# Designing a minibinder for a Bradyrhizobium DUF4325 protein

The target is a DUF4325 domain-containing protein from Bradyrhizobium.

Target sequence: MTTVIDIGRDFSRTPGGRLISDGPFSGQLFRDRTLAPALKDAVARGEKVTVVLDGPRGYLSSFLEEAFGGLVRFRVFDQKQLSGALEIVARDPFYEPYKRLALRYISEAKPSAIAAG

Starting binder sequence: MNLTEEERRKARYYARLYREDMRELIELFGDRSPEEAKALAEKVFADIMREEFGFSDEMIAFMLELMQ

Folding the sequences together gives this model.
Amino acid sequence: MTTVIDIGRDFSRTPGGRLISDGPFSGQLFRDRTLAPALKDAVARGEKVTVVLDGPRGYLSSFLEEAFGGLVRFRVFDQKQLSGALEIVARDPFYEPYKRLALRYISEAKPSAIAAG
Amino acid sequence: MNLTEEERRKARYYARLYREDMRELIELFGDRSPEEAKALAEKVFADIMREEFGFSDEMIAFMLELMQ
Repeated sequence: MTTVIDIGRDFSRTPGGRLISDGPFSGQLFRDRTLAPALKDAVARGEKVTVVLDGPRGYLSSFLEEAFGGLVRFRVFDQKQLSGALEIVARDPFYEPYKRLALRYISEAKPSAIAAG
Repeated sequence: MNLTEEERRKARYYARLYREDMRELIELFGDRSPEEAKALAEKVFADIMREEFGFSDEMIAFMLELMQ
């Protein structure tokens, strides 16, 4: 079974900036409220989450980096878990650059250092 | 000049916060002419500032000027 998160329908037609402290509908908010919980359930069940990028008027790069790169940076998931559980979809060519950017942020993200661990 | 000092301070803060985002947006549209890429990036930015942050058109124009 695949959970579908349509950002434009389910979150915002104009997603905001990086952090909740910066303003509404941030990448932090999307990651913490919507994306990470759905991925946690999917990983636990061996299922997938599909994120549809189509719909919004566009994205700020900091939104995408916080939402997707932040999954790795904050050790919510590693890249292996994400490759198995997360699919990012861009149907209209306008959104394809955003898909490439989100995937780049995941691949380039470095997990936070873990002291003594 | 219709912006209050508080509005100008806020516009400066967010313009600085999103300067790198603007560069990235222009690059994302790099298959277009520089003029088209800039116009599209500014439209995306302005739509987000207006709709999600509630900034006035005057504040957005000031922010865009600061980001030059």

All structures and binding effects described here are computed, and none is measured.

## Step 1: L28M+E52F

If L28M+E52F were made in the starting binder, would binding suffer?

Result: Yes, predicted binding suffers badly, and the start remains the incumbent, the best design so far. Binder L28 rests against target P97, Y98 and L101, while binder E52 hydrogen-bonds to target S12 and T14 and touches F25. The variant cannot be placed reliably on the target, so neither mutation can be singled out.

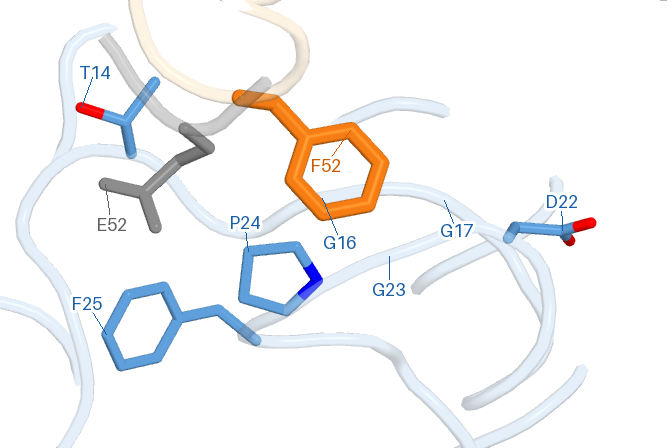
E52F is shown with the old side chain in gray, the new one in orange, and target residues including T14, P24 and F25 in blue. Only one of the repeated predictions is pictured each time, with dashes for its possible hydrogen bonds; a bond that most other predictions lack is treated as absent in the text.

## Step 2: D21W

Which binds more strongly, the D21W variant or the incumbent?

Result: The incumbent, by a wide predicted margin. D21, on the binder's first helix, lies against target L60 and hydrogen-bonds to the backbone of target S61 and S62 and to the S62 side chain. Tryptophan leaves no dependable binding arrangement, probably because its large ring cannot reproduce the carboxylate's bonds.

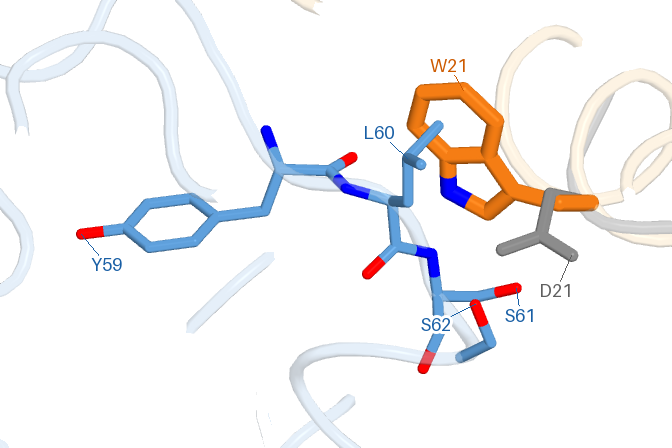
D21W is overlaid on the earlier design's pose, beside target Y59, L60, S61 and S62.

## Step 3: D21E+L28F

Hypothetically, would D21E+L28F make binding worse or better?

Result: Much worse, in the prediction. The binder's position becomes uncertain, so neither the bonds to target S61 and S62 nor the packing around target Y98 can be traced. Glutamate keeps aspartate's charge but may be too long for this site, though the bulkier L28F could also be responsible.

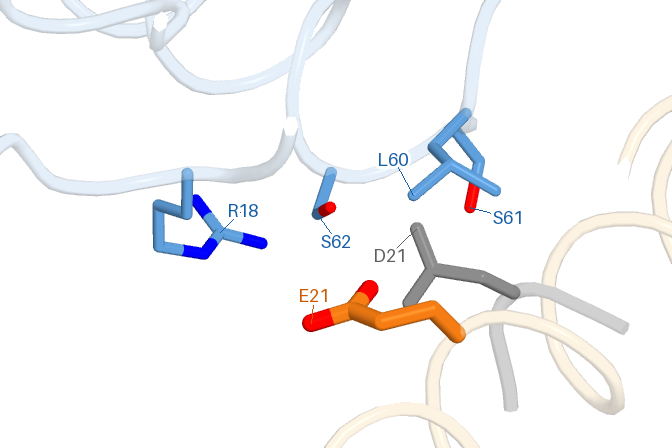
D21E is shown with target R18, L60, S61 and S62.

## Step 4: F53Y+E58D

Is F53Y+E58D worth synthesizing if the goal is tighter binding?

Result: Likely yes: predicted binding improves, and this variant becomes the incumbent. On the binder's second helix, Y53 keeps phenylalanine's contacts with target G16, G23 and P24 and adds a hydrogen bond to the target's G17 backbone. Binder position 58, on the third helix, has no lasting target contact before or after. The new hydroxyl is a plausible explanation, but neither mutation is tested alone.

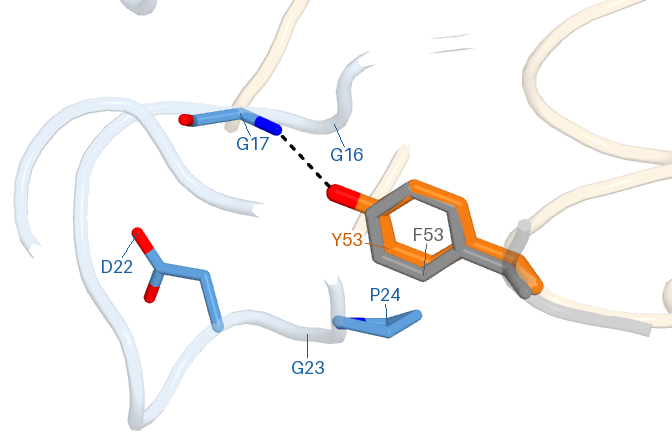
F53Y is shown with target G16, G17, D22, G23 and P24.

## Step 5: I48T

How does I48T change binding?

Result: It sharply erodes predicted binding. Binder I48, on the second helix, nestles against target Y59 and L60, whereas threonine only grazes target T14, P15, G16 and L60. A smaller, more polar side chain probably fills this hydrophobic spot poorly. Although contacts form elsewhere, binder E51 loses its salt bridge to target R57, and binder Y53 its bond to target G17.

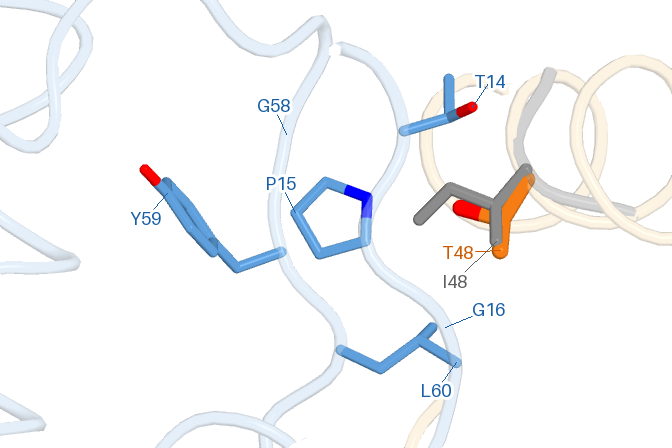
I48T is shown among target residues including T14, Y59 and L60.

## Step 6: V44S

Should V44S be considered a downgrade from the incumbent?

Result: Yes, a large predicted downgrade. Binder V44, a helical turn from I48, sits against target G58; serine instead hydrogen-bonds to the backbone of target R57. Among other shifts, binder L40 loses target F94 and binder E52 loses its bond to target S12. The new polar contact apparently cannot make up for valine's nonpolar fit.

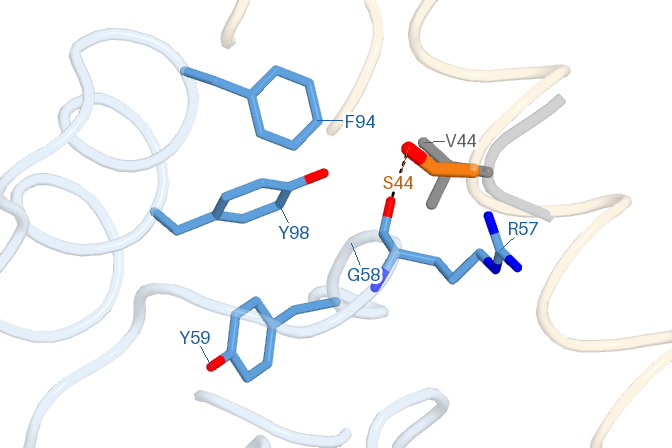
V44S is shown with target R57, G58, Y59, F94 and Y98.

## Step 7: D21F+E52L

Would binding suffer if D21F+E52L were made?

Result: Yes, it is predicted to suffer severely. Neither new side chain can form the hydrogen bonds that binder D21 makes to target S61 and S62, or binder E52 to target S12 and T14. No trustworthy complex emerges, and each mutation's share of the loss is unclear.

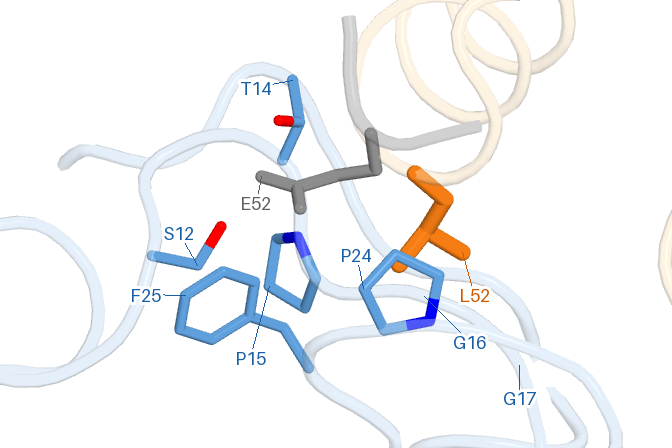
E52L is overlaid on the earlier design's pose, near target residues including S12, T14 and F25.

## Step 8: Y13T+Y18F

How does Y13T+Y18F rank against the incumbent for binding strength?

Result: They look about equivalent in the prediction, so the incumbent stays. On the binder's first helix, Y13 only brushes target D22, and threonine makes no persistent contact. Binder F18 lies against target G17 and L60 just as tyrosine does, suggesting that the ring matters more than its hydroxyl.

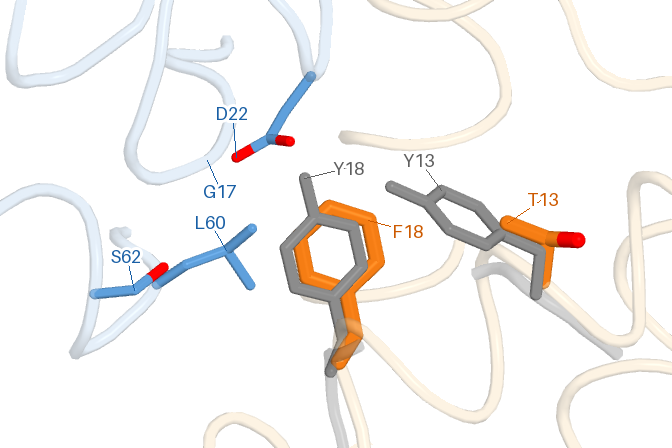
Y18F and Y13T are shown with target G17, D22, L60 and S62.

## Step 9: L17A

Would L17A make this binder worse or better?

Result: Far worse, as modelled. L17, on the binder's first helix, leans on target D22, and alanine loses that contact. Although its partner is charged, leucine presumably supplies useful surface contact that a methyl group is too short to provide.

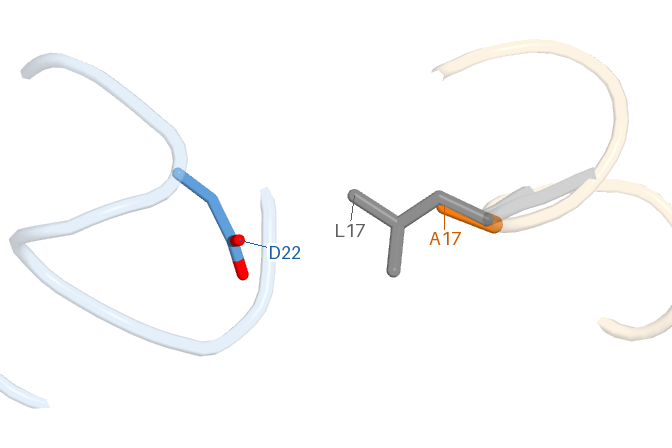
L17A is shown beside target D22.

## Step 10: D21Q+L40W

For tighter binding, is D21Q+L40W worth making?

Result: No, it is expected to bind much more weakly. Glutamine puts a longer, neutral amide where binder D21 bonds to target S61 and S62, while tryptophan adds bulk where binder L40, on the second helix, meets target F94. Either could disrupt the fit, but the modelled complex is too uncertain to say.

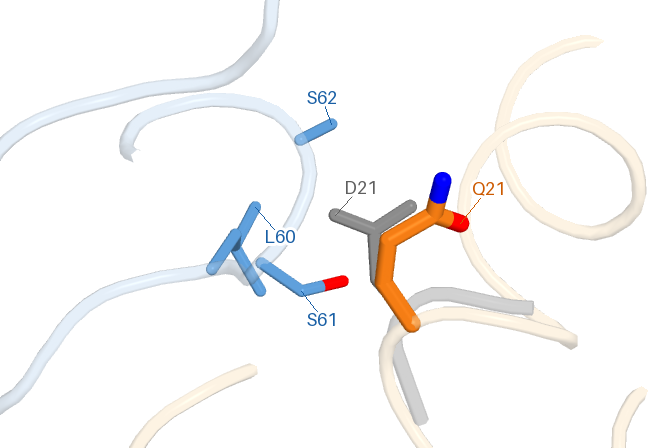
D21Q is shown with target L60, S61 and S62.

## Step 11: D21S

Briefly, what does D21S do to binding?

Result: It greatly weakens predicted binding. Binder S21 still hydrogen-bonds to the side chains of target S61 and S62 and to the S62 backbone. However, it loses the S61 backbone bond and the close fit against target L60 and S62, and binder F29 parts from target F94. A hydroxyl seems a poor substitute for a branched, charged carboxylate here.

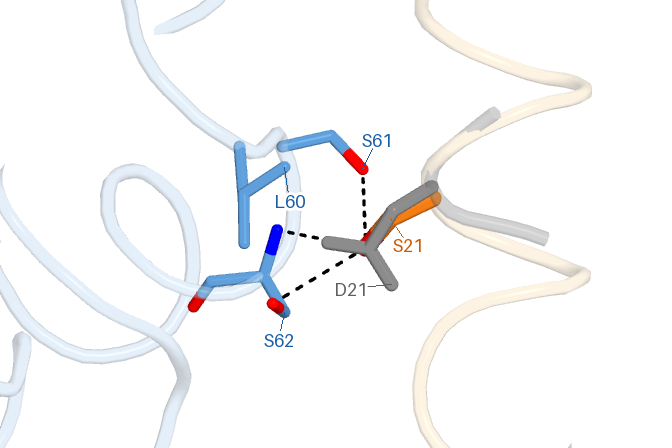
D21S is shown beside target L60, S61 and S62.

## Step 12: D21F+E52A

Would D21F+E52A count as a downgrade?

Result: Yes, a steep one by computation. The binder gives up the carboxylates that bond to target S61 and S62 and to target S12 and T14, and it finds no reliable placement. Since this step shares D21F with step 7, it says little about alanine versus leucine at binder position 52.

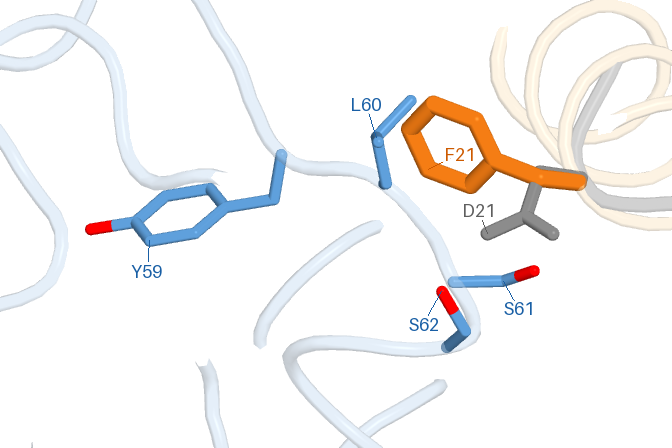
D21F is overlaid on the earlier design's pose, with target Y59, L60, S61 and S62.

## Step 13: Y18F+E24D

If Y18F+E24D were introduced, would binding suffer?

Result: No, predicted binding actually improves, and both mutations join the incumbent. Binder F18 retains the contacts with target G17 and L60. At position 24, also on the binder's first helix, the shorter aspartate gives up a salt bridge to target R104 but stays against target S61 and gains a hydrogen bond to it. The level outcome with Y18F in step 8 hints that E24D matters more, though no variant isolates it.

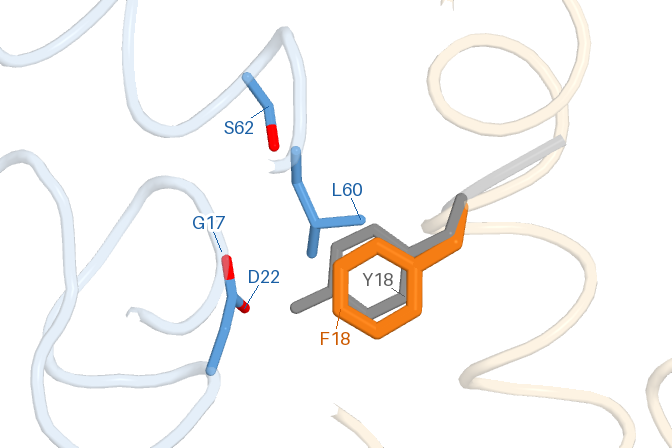
Y18F is shown with target G17, D22, L60 and S62.

## Step 14: E20D

Between E20D and the incumbent, which binds more strongly?

Result: Neither; their predicted binding is about the same, and the mutation is not kept. Glutamate and aspartate at this position on the binder's first helix both merely skim target S61, so shortening the side chain probably changes little.

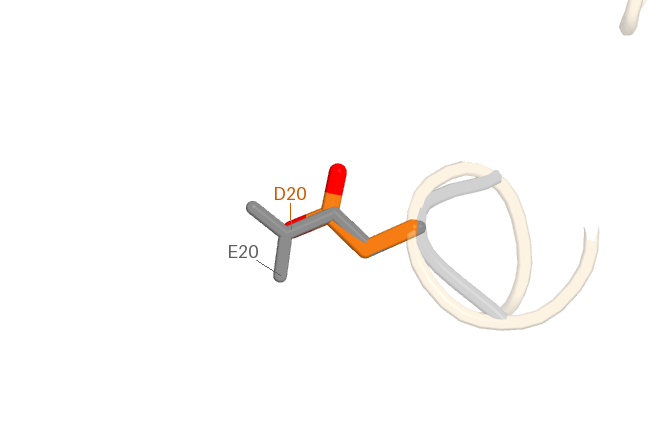
E20D is shown with no target residue close enough to draw.

## Step 15: E52S

Hypothetically, is binding worse or better with E52S?

Result: Better, by prediction, and the variant becomes the incumbent. Binder S52 gives up glutamate's bond to target S12 and its packing against target T14 and F25. It keeps a hydrogen bond to the T14 side chain and adds one to that residue's backbone. A short polar group may match this target loop more closely than a long, flexible one.

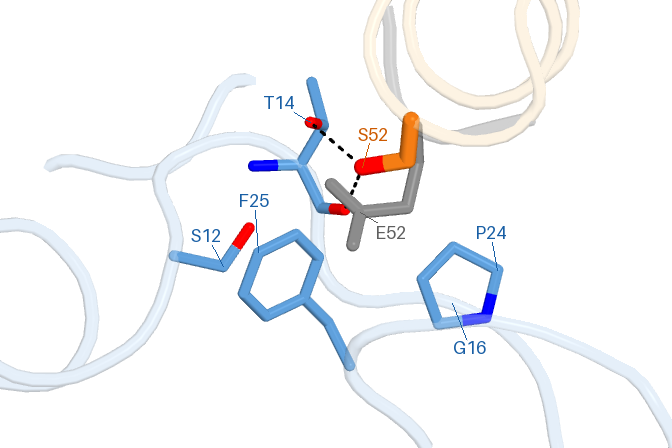
E52S is shown with target S12, T14, G16, P24 and F25.

## Step 16: F18P+L28F

Does F18P+L28F merit synthesis if tighter binding is the goal?

Result: No, it is predicted to bind far worse. Binder P18 loses the ring's contacts with target G17 and L60, and proline may also distort the first helix. Binder F28 still meets target P97 and L101 but no longer Y98, while binder F29 picks up target P97 and Y98. Proline is a natural suspect, but the effects are not separated.

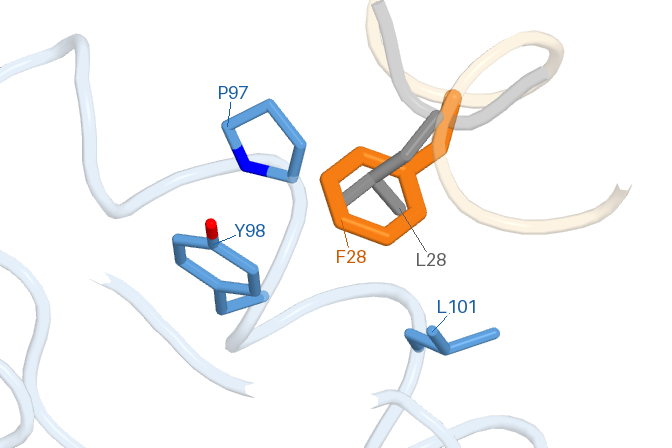
L28F is shown with target P97, Y98 and L101.

## Step 17: D21F

In short, how does D21F alone affect binding?

Result: It heavily erodes predicted binding. Binder F21 still touches target L60, but aspartate's hydrogen bonds to target S61 and S62 disappear. Nonpolar contact apparently cannot replace them, and this mutation alone could account for the losses in steps 7 and 12.

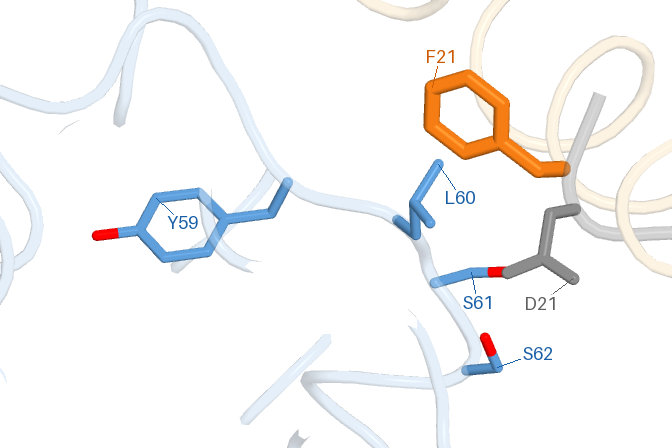
D21F is shown beside target Y59, L60, S61 and S62.

## Step 18: L28A+S52N

Should we regard L28A+S52N as a downgrade from the incumbent?

Result: No, it is predicted to be essentially a lateral move, and the incumbent stays. Binder A28 keeps only target L101, while binder F29 shifts from target F94 to P97 and Y98, perhaps covering for the missing leucine. Binder N52 preserves serine's bonds to target T14 and adds contact with target P24. The mutations may each be tolerated, or their effects may cancel.

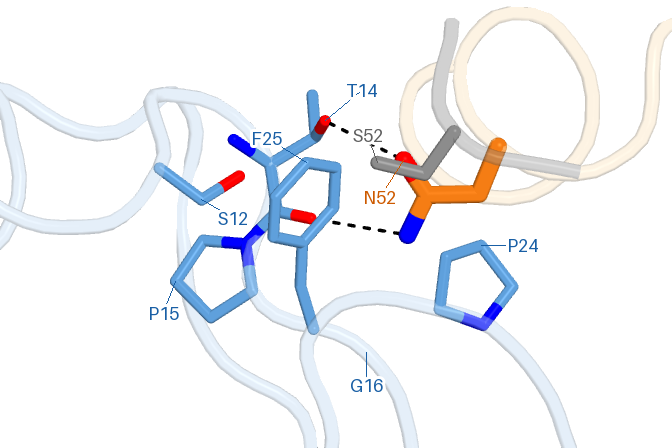
S52N is shown among target residues including S12, T14 and P24.

## Step 19: I48F+S52I

If I48F+S52I were made, would binding suffer?

Result: Yes, computed binding drops sharply. In the incumbent, binder I48 touches target T14 and L60; phenylalanine also reaches target P15, G16, R57, G58 and Y59. Binder I52 lies against target T14 and P24 but loses serine's hydrogen bonds. Elsewhere, binder L25 and F29 lose target Y98 and F94, respectively. Crowding by the ring, the lost bonds, or both may outweigh the broader contact.

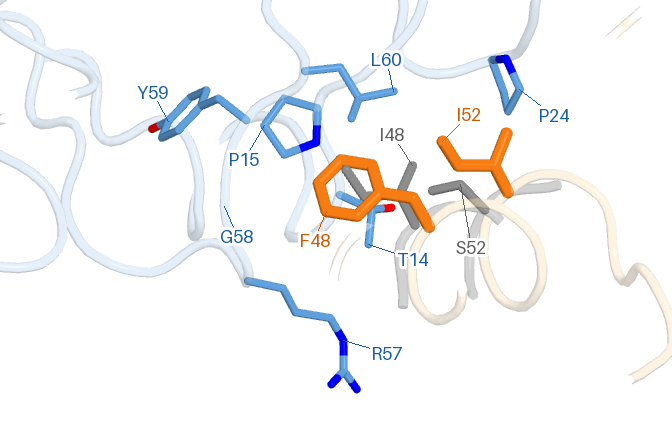
I48F and S52I are shown with target residues including T14, P24, Y59 and L60.

## The final design

The overall best is the incumbent from step 15. It carries Y18F+E24D+E52S+F53Y+E58D and is predicted to bind far better than the start, with a confidently modelled interface.

Final sequence: MNLTEEERRKARYYARLFREDMRDLIELFGDRSPEEAKALAEKVFADIMRESYGFSDDMIAFMLELMQ

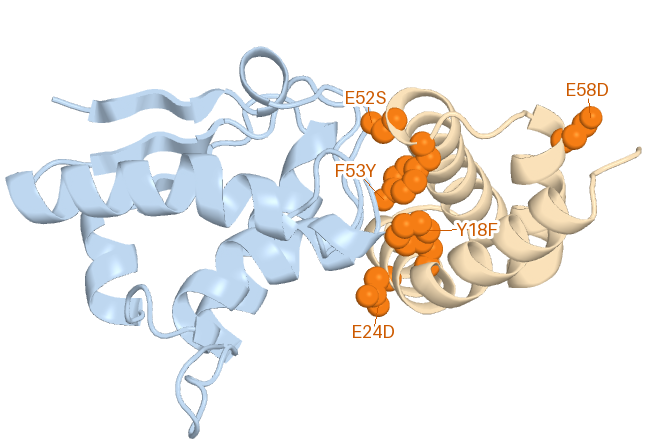
The whole final complex is shown with the target in pale blue, the binder in pale orange, and side chains that differ from the start as orange spheres.

## What does this target want from a binder?

Most clearly, the predictions favor aspartate at binder position 21, bonded to target S61 and S62. Every variant replacing it fares far worse. They also favor short polar side chains at other hydrogen-bonding sites: serine at binder position 52 against target T14 and, less certainly, aspartate at binder position 24 against target S61.

Around these bonds, the predictions favor nonpolar contact, with binder L17 against target D22, binder V44 against target G58, and binder I48 against target L60. Either phenylalanine or tyrosine appears to suit binder position 18. Tyrosine at binder position 53 can bond to the target's G17 backbone, though its benefit is seen only alongside E58D. Binder positions 13 and 20 seem to matter little, and alanine at 28 is tolerated together with S52N.

The predictions argue against shrinking binder L17 or putting small polar residues at binder positions 44 and 48. Proline at binder position 18, methionine or phenylalanine at 28, aromatic bulk at 40 or 48, and nonpolar residues at 52 also call for caution, although each appears only in paired mutations.